Interviewer: The target is the IrrE N-terminal-like domain-containing protein from Ligilactobacillus.

Target sequence: MFIDFLCRKCKENNIRVIFENGLNPDTPSSASITNRCIVVNTNWHSKDEVPFQFAHEISHILDGDDCDLSFYHATATRHSKIEYAANTGAIKLVLEYMSLNDISIVGTTFMDTFGIPNVLVNAVEEEVGKYES

Starting minibinder: SDPNVKIDRKKGIVSMKLSKGTLVVKLEEFEKAQKKFPGDTEDEIMVYLLLQAIAAGLVRSVN

The two are predicted to dock like this:
């Protein structure tokens, strides 16, 4: 469902993606931003985190970040401002998906469903505030 | 834990097992990528090279 929406976003934006179950479970999902391609590690040790990792890497590419290689990893970020923007873009993708599928946005309870880290709760609350009707 | 990346210095190749085959690259390309990304693991370097192969059309994407 959400993964299919993200795949459609990739197709619409000329982003190539593969889903790979054979990678190391400690290797996060990754992107070549300049080449507009993503490897989604479906063997990641925490399956619930995979959708948000994918959305995060899509957001890097859509933002046009000046980086040859990105791995989804909080401690591996070289520019916290860029990573904040990528997280915000990923949250917006989740909210867009929920809106298109008539899924009610009630507080922040959906964060676990989409694998949004709890440290991002304030960013989620900010973006949800923009979706108020 | 199973090693995912194998370095064969005699043949001058590095390989990474994937779900649908094996990515094989020249050792010199692997070492060049290591110099470009010195903080990355061997697995991460091979994923970078996988991303390059996808971009070059050598690996079929899902979209």
């Amino acid at each position: 469902m959400f993964i299919d929406f993200l795949c459609r976003k990739c197709k619409e934006n000329n982003i190539r993606v593969i889903f790979e179950n054979g990678l190391n479970p400690d290797t996060p999902s990754s992107a070549s931003i300049t080449n507009r391609c993503i490897v989604v590690n479906t063997n990641w040790h925490s399956k619930d985190e995979v959708p948000f990792q994918f959305a995060h890497e899509i957001s890097h590419i859509l933002d046009g970040d000046d980086c040859d290689l990105s791995f989804y990893h909080a401690t591996a970020t070289r520019h916290s401002k860029i990573e904040y923007a990528a997280n915000t873009g990923a949250i917006k993708l989740v909210l867009e998906y929920m809106s298109l599928n008539d899924i009610s946005i009630v507080g922040t309870t959906f964060m676990d469903t989409f694998g949004i880290p709890n440290v991002l709760v304030n960013a989620v609350e900010e973006e949800v505030g923009k979706y108020e009707s | 834990s199973d090693p995912n990346v194998k370095i064969d210095r005699k043949k001058g190749i590095v390989s990474m097992k994937l779900s649908k085959g094996t990515l094989v690259v020249k050792l010199e390309e692997f070492e060049k990528a290591q110099k470009k990304f010195p903080g990355d693991t061997e697995d991460e370097i091979m994923v970078y090279l996988l991303l390059q192969a996808i971009a070059a059309g050598l690996v079929r994407s899902v979209n």

Designer: Every structure and binding outcome here is computed, not measured.

Interviewer: For binding, is V47F an upgrade or a downgrade?

Designer: A large predicted downgrade. The binder's Val47, in its second helix, rests against target Leu23 and Phe71. With phenylalanine, the complex cannot be modelled reliably, perhaps because the ring is too big for that space.

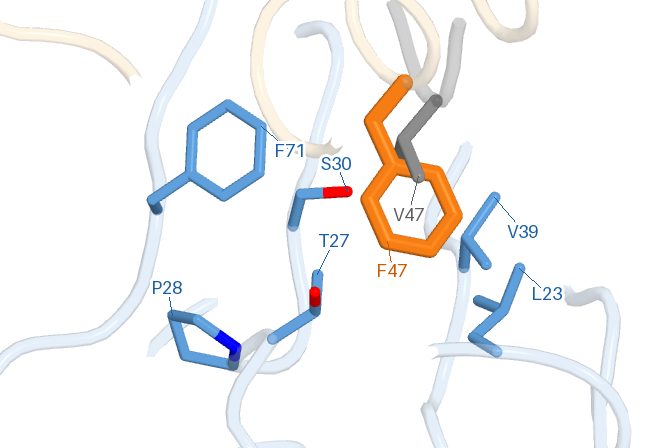
V47F near target Leu23 and Phe71, with the old side chain gray, the new one orange and target residues blue. In every panel, a dashed line is a polar contact in that particular model; some don't hold up in repeat predictions, and the text doesn't count them.

Interviewer: What is the net effect of D43E+E44Q?

Designer: A predicted net gain, making this candidate the incumbent. In the second helix, Asp43 hydrogen-bonds to target Asn24. The longer Glu43 lies against target Leu23 and Asn24, bonding to the Asn24 backbone and Thr27. Gln44 keeps its predecessor's contact with target Phe71, and binder Asn4 gains a hydrogen bond to the target's Gly22 backbone. Neither substitution can take sole credit.

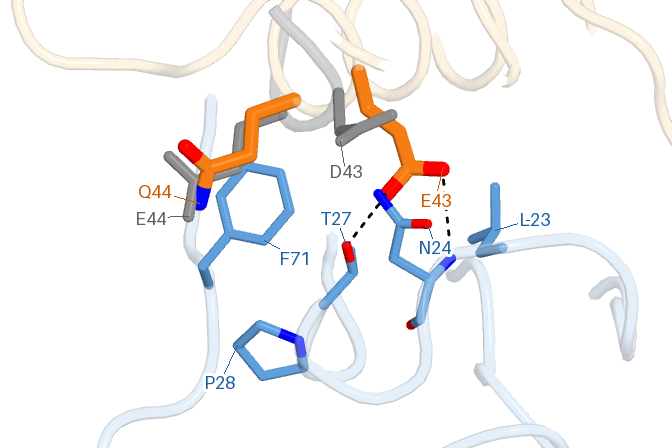
D43E+E44Q with target Leu23, Asn24, Thr27 and Phe71.

Interviewer: Is binding gained or reduced with E43L?

Designer: Reduced, in the prediction. Leucine touches target Asn24 and Thr27, but its side chain cannot make glutamate's hydrogen bonds, which probably explains the loss.

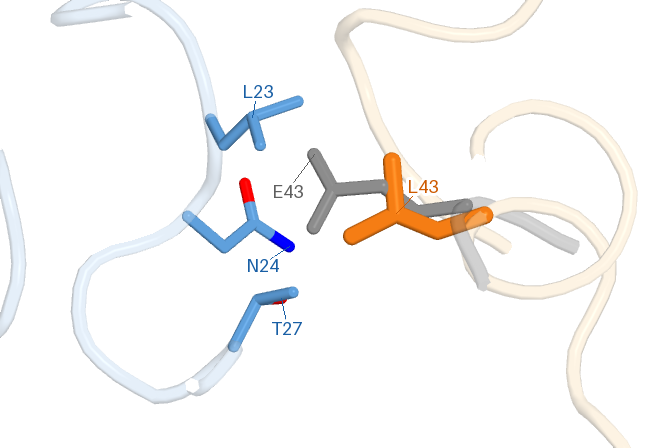
E43L beside target Leu23, Asn24 and Thr27.

Interviewer: Evaluate E43Q: better binder, worse, or equivalent?

Designer: Equivalent, as modelled, so Glu43 stays. Glutamine has the same reach and keeps the bonds to the target's Asn24 backbone and Thr27, suggesting that the negative charge is dispensable.

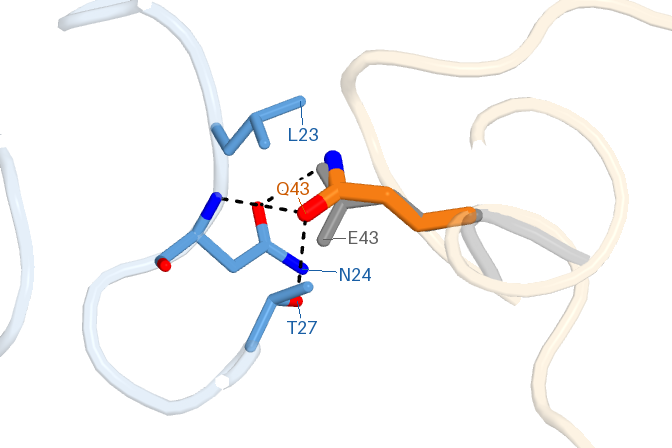
E43Q beside target Leu23, Asn24 and Thr27.

Interviewer: Suppose the binder carries N4L+L51Y. Gain, loss, or no real change?

Designer: A large predicted loss. Loop position 4 trades its bond to target Gly22 for contact with Leu23. In the second helix, Leu51 nestles among target Ala31, Ser32, Cys37, Ile38 and Val39. Tyrosine adds hydrogen bonds there, but binder Leu50 loses target Val39, and binder Ile54 loses target Ile18 and a backbone bond to Arg16. The ring may displace its neighbors, though either substitution could be responsible.

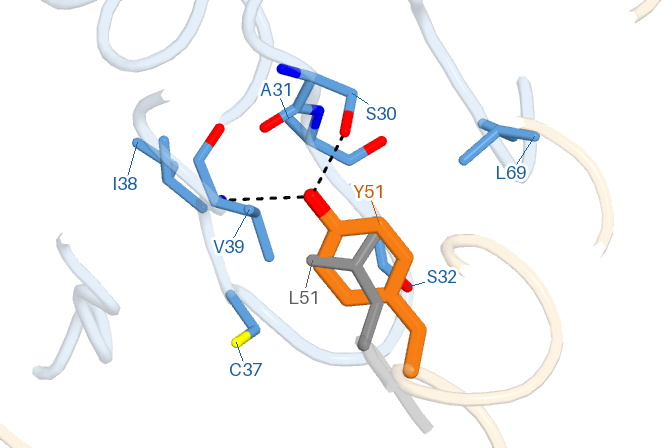
L51Y among target Ser30, Ala31, Ser32, Cys37 and Val39.

Interviewer: Is N4K+I54E an upgrade or a downgrade?

Designer: A steep downgrade is predicted. Lys4 touches target Gly22 and Leu23 without asparagine's hydrogen bond. Glu54, in the second helix, still meets target Arg16, Ile18 and Cys37, but a charge may be costly on that partly nonpolar patch. Binder Val62 also loses its backbone bond to target Val17. The two substitutions' effects can't be separated.

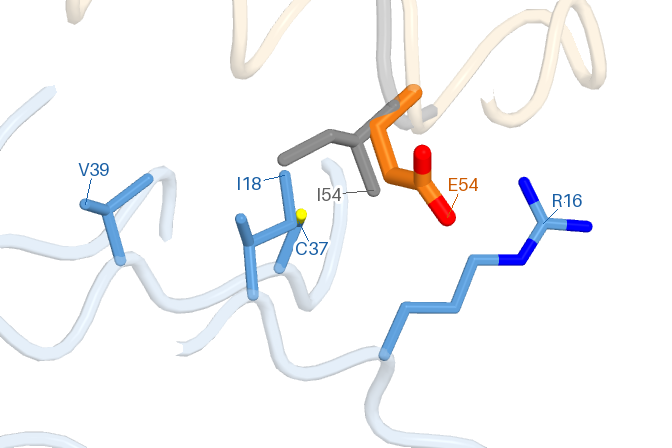
I54E with target Arg16, Ile18 and Cys37.

Interviewer: What net effect does A56E have on the incumbent?

Designer: Essentially none is predicted, so Ala56 remains. Either side chain at this second-helix position only grazes target Arg16, and glutamate forms no salt bridge with it.

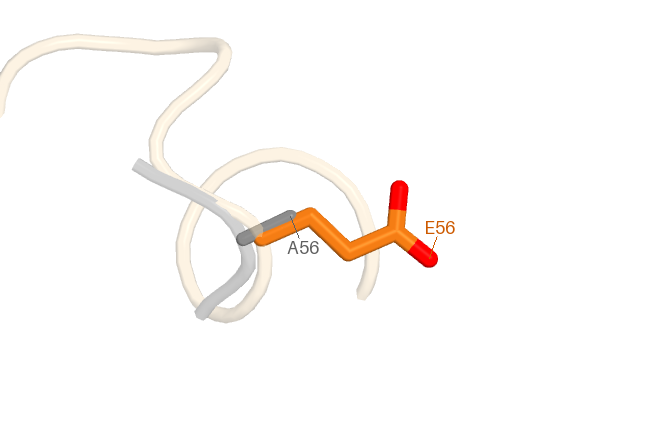
A56E, with no target residue near enough to draw.

Interviewer: Does K36H+L50I increase or reduce binding?

Designer: It sharply reduces predicted binding. In the first helix, Lys36 forms a salt bridge with target Asp68, whereas histidine makes only a hydrogen bond. In the second, Leu50 sits against target Ile18 and Val39, which isoleucine, branching nearer the backbone, scarcely reaches. Both changes plausibly hurt.

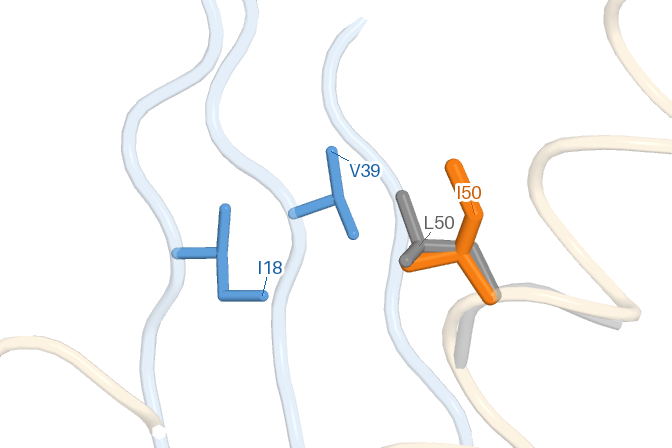
L50I with target Ile18 and Val39.

Interviewer: Is Y48F+I54F a better binder, worse, or equivalent?

Designer: Worse, as computed. Phe48, in the second helix, keeps tyrosine's contact with target Leu69. Phe54 adds target Val17 but loses the backbone bond to Arg16, while the binder's tail loses its Ser61 contact with that arginine and its Val62 bond to target Val17. Crowding by the ring is possible, but the missing hydroxyl at 48 could matter too.

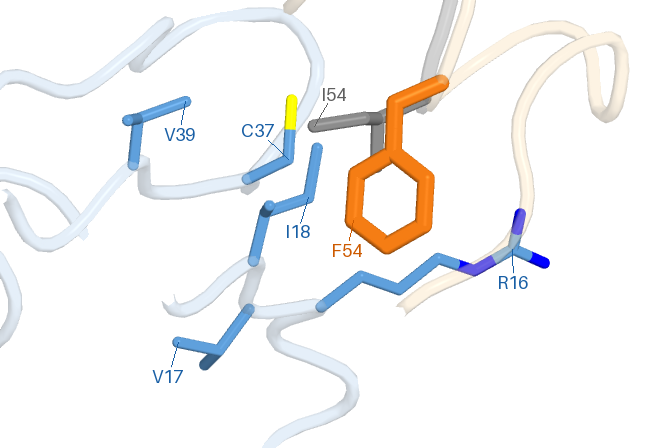
I54F with target Arg16, Val17, Ile18 and Cys37.

Interviewer: Say E43N goes in. Gain, loss, or no real change?

Designer: A predicted loss. Asparagine hardly reaches target Asn24 and Thr27, and glutamate's hydrogen bonds disappear. Taken with leucine and glutamine, this suggests that position 43 needs both length and polarity.

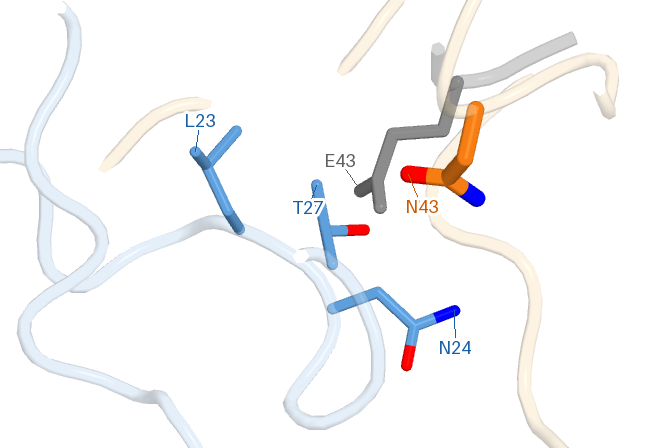
E43N beside target Leu23, Asn24 and Thr27.

Interviewer: Would Q44W+I54Y be an upgrade or a downgrade?

Designer: A major predicted downgrade. The incumbent's Gln44 leans on target Phe71, and its Ile54 on target Arg16, Ile18 and Cys37. With both enlarged, no trustworthy bound arrangement emerges, so there are no new contacts to explain the result.

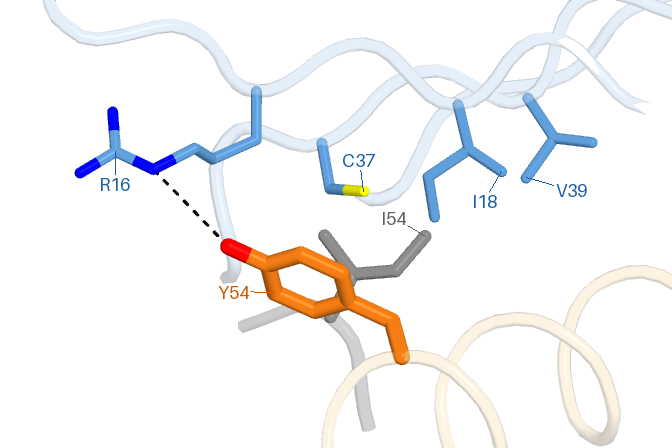
I54Y with target Arg16, Ile18 and Cys37.

Interviewer: What is the net effect of V62D?

Designer: A net gain in predicted binding, and this candidate becomes the incumbent. In the binder's tail, Val62 touches target Val17 and Phe19. Aspartate keeps the backbone-to-backbone bond with Val17, lies against Ile18 and Phe19, and adds a hydrogen bond to the Phe19 backbone. Valine's side chain cannot accept such a bond, which may explain the advantage.

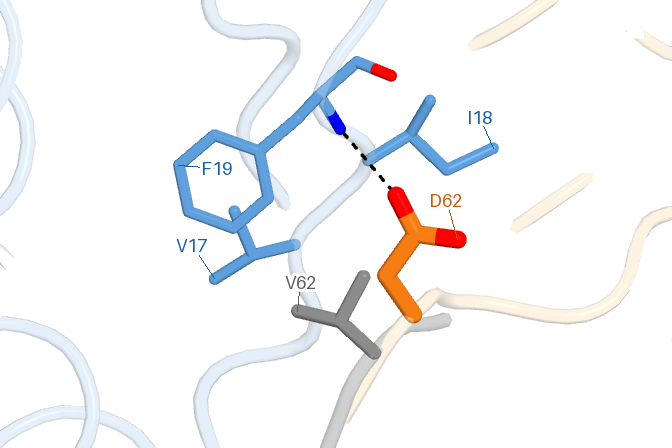
V62D along target Val17, Ile18 and Phe19.

Interviewer: Is binding gained or reduced with K17W+S61Y?

Designer: Reduced, by prediction. Position 17, in the binder's second strand, only brushes target Gly22 with either side chain, and tail position 61 keeps touching target Arg16. The contacts don't explain the decline.

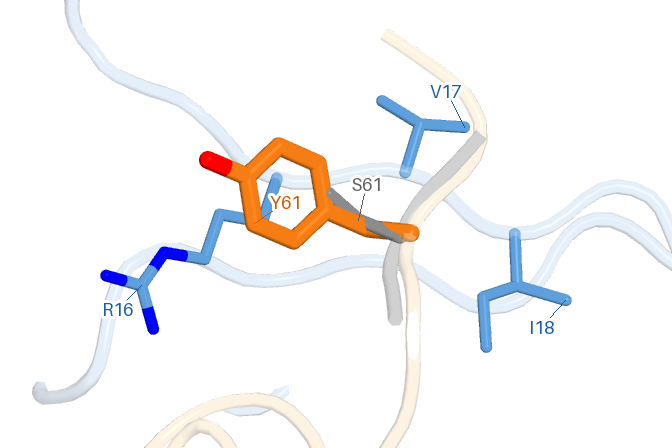
S61Y near target Arg16, Val17 and Ile18.

Interviewer: How about L18F+S61V: better, worse, or equivalent?

Designer: Much worse, as modelled. In the binder's second strand, Phe18 keeps leucine's contact with target Glu20 and adds Leu23, while Val61 adds target Ile18 to its Arg16 contact. However, binder Met16 loses target Leu23, binder Leu50 loses target Val39, and binder Ala55 loses a backbone bond to target Arg16. Together, the substitutions may unsettle the existing fit.

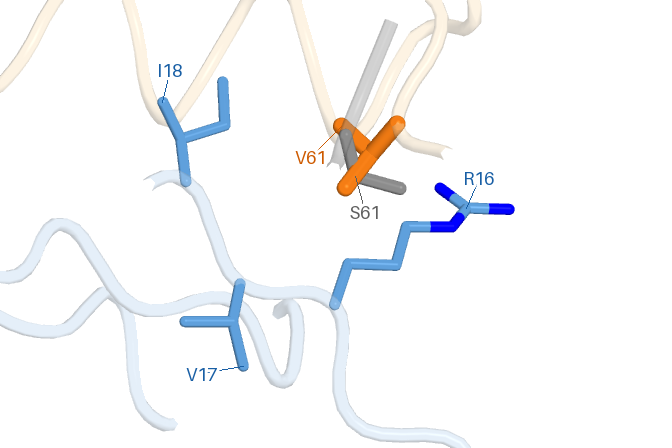
S61V near target Arg16, Val17 and Ile18.

Interviewer: Suppose the substitution is S61A. Gain, loss, or no real change?

Designer: No real change is expected, and Ser61 stays. Alanine still meets target Arg16, so serine's hydroxyl seems to contribute little.

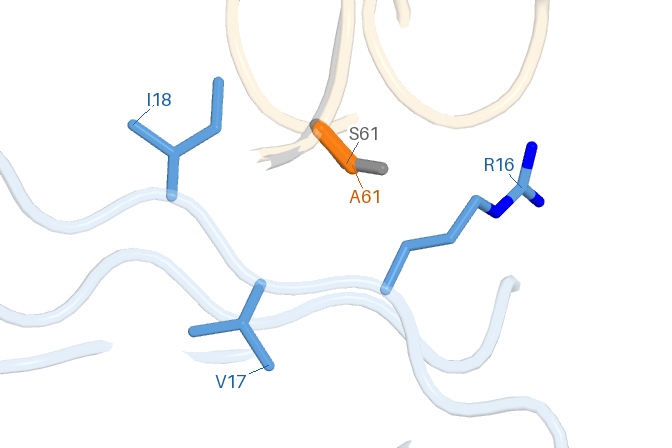
S61A near target Arg16, Val17 and Ile18.

Interviewer: Is D2S+L51D an upgrade or a downgrade?

Designer: A large computed downgrade. Loop position 2 only skims target Asn24, before and after. Asp51 hydrogen-bonds to target Ser30 and keeps Ser32 and Cys37, but gives up leucine's contacts with Ala31, Ile38 and Val39. Swapping that packing for a partly buried charge is a plausible cause, though L51D isn't seen alone.

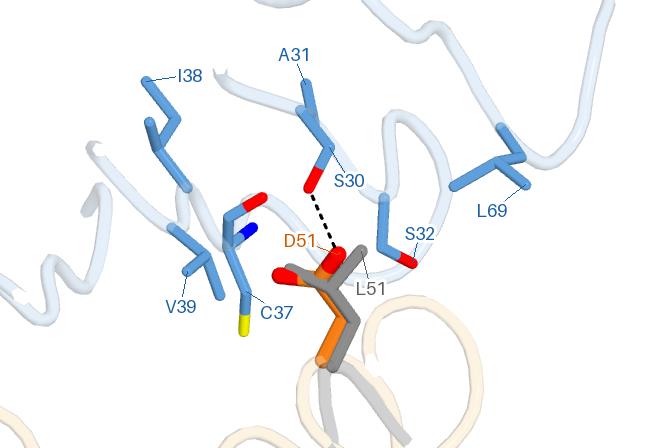
L51D among target Ser30, Ala31, Ser32, Cys37 and Val39.

Interviewer: Which candidate is best overall?

Designer: The one carrying D43E+E44Q+V62D. It is predicted to bind far better than the starting design, with a confidently modelled interface.

Its sequence: SDPNVKIDRKKGIVSMKLSKGTLVVKLEEFEKAQKKFPGDTEEQIMVYLLLQAIAAGLVRSDN

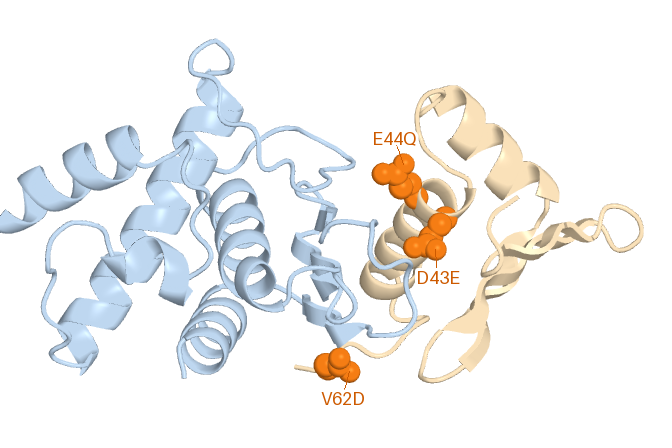
The whole final complex, with the target pale blue, the binder pale orange and the D43E+E44Q+V62D side chains as orange spheres.

Interviewer: What does this target want from a binder?

Designer: The predictions favor a second helix with moderately sized aliphatic side chains: Val47 against target Leu23 and Phe71, and Leu50, Leu51 and Ile54 over the target strands bearing Ile18, Ala31 and Val39. Around that core, the best candidate retains Lys36 for its salt bridge to target Asp68, and Met16 and Leu18 against target Leu23 and Glu20.

At the edges, they favor polar groups that reach the target's backbone: glutamate or glutamine at binder position 43 for target Asn24, and aspartate at 62 for target Phe19. Serine and alanine serve about equally at binder position 61.

They argue against a short or nonpolar residue at 43, and against aromatic rings or charges at 47, 51 or 54 wherever those are tried, although the evidence at 51 and 54 comes only from paired substitutions. Extra contacts at one position seem a poor trade when its neighbors lose theirs.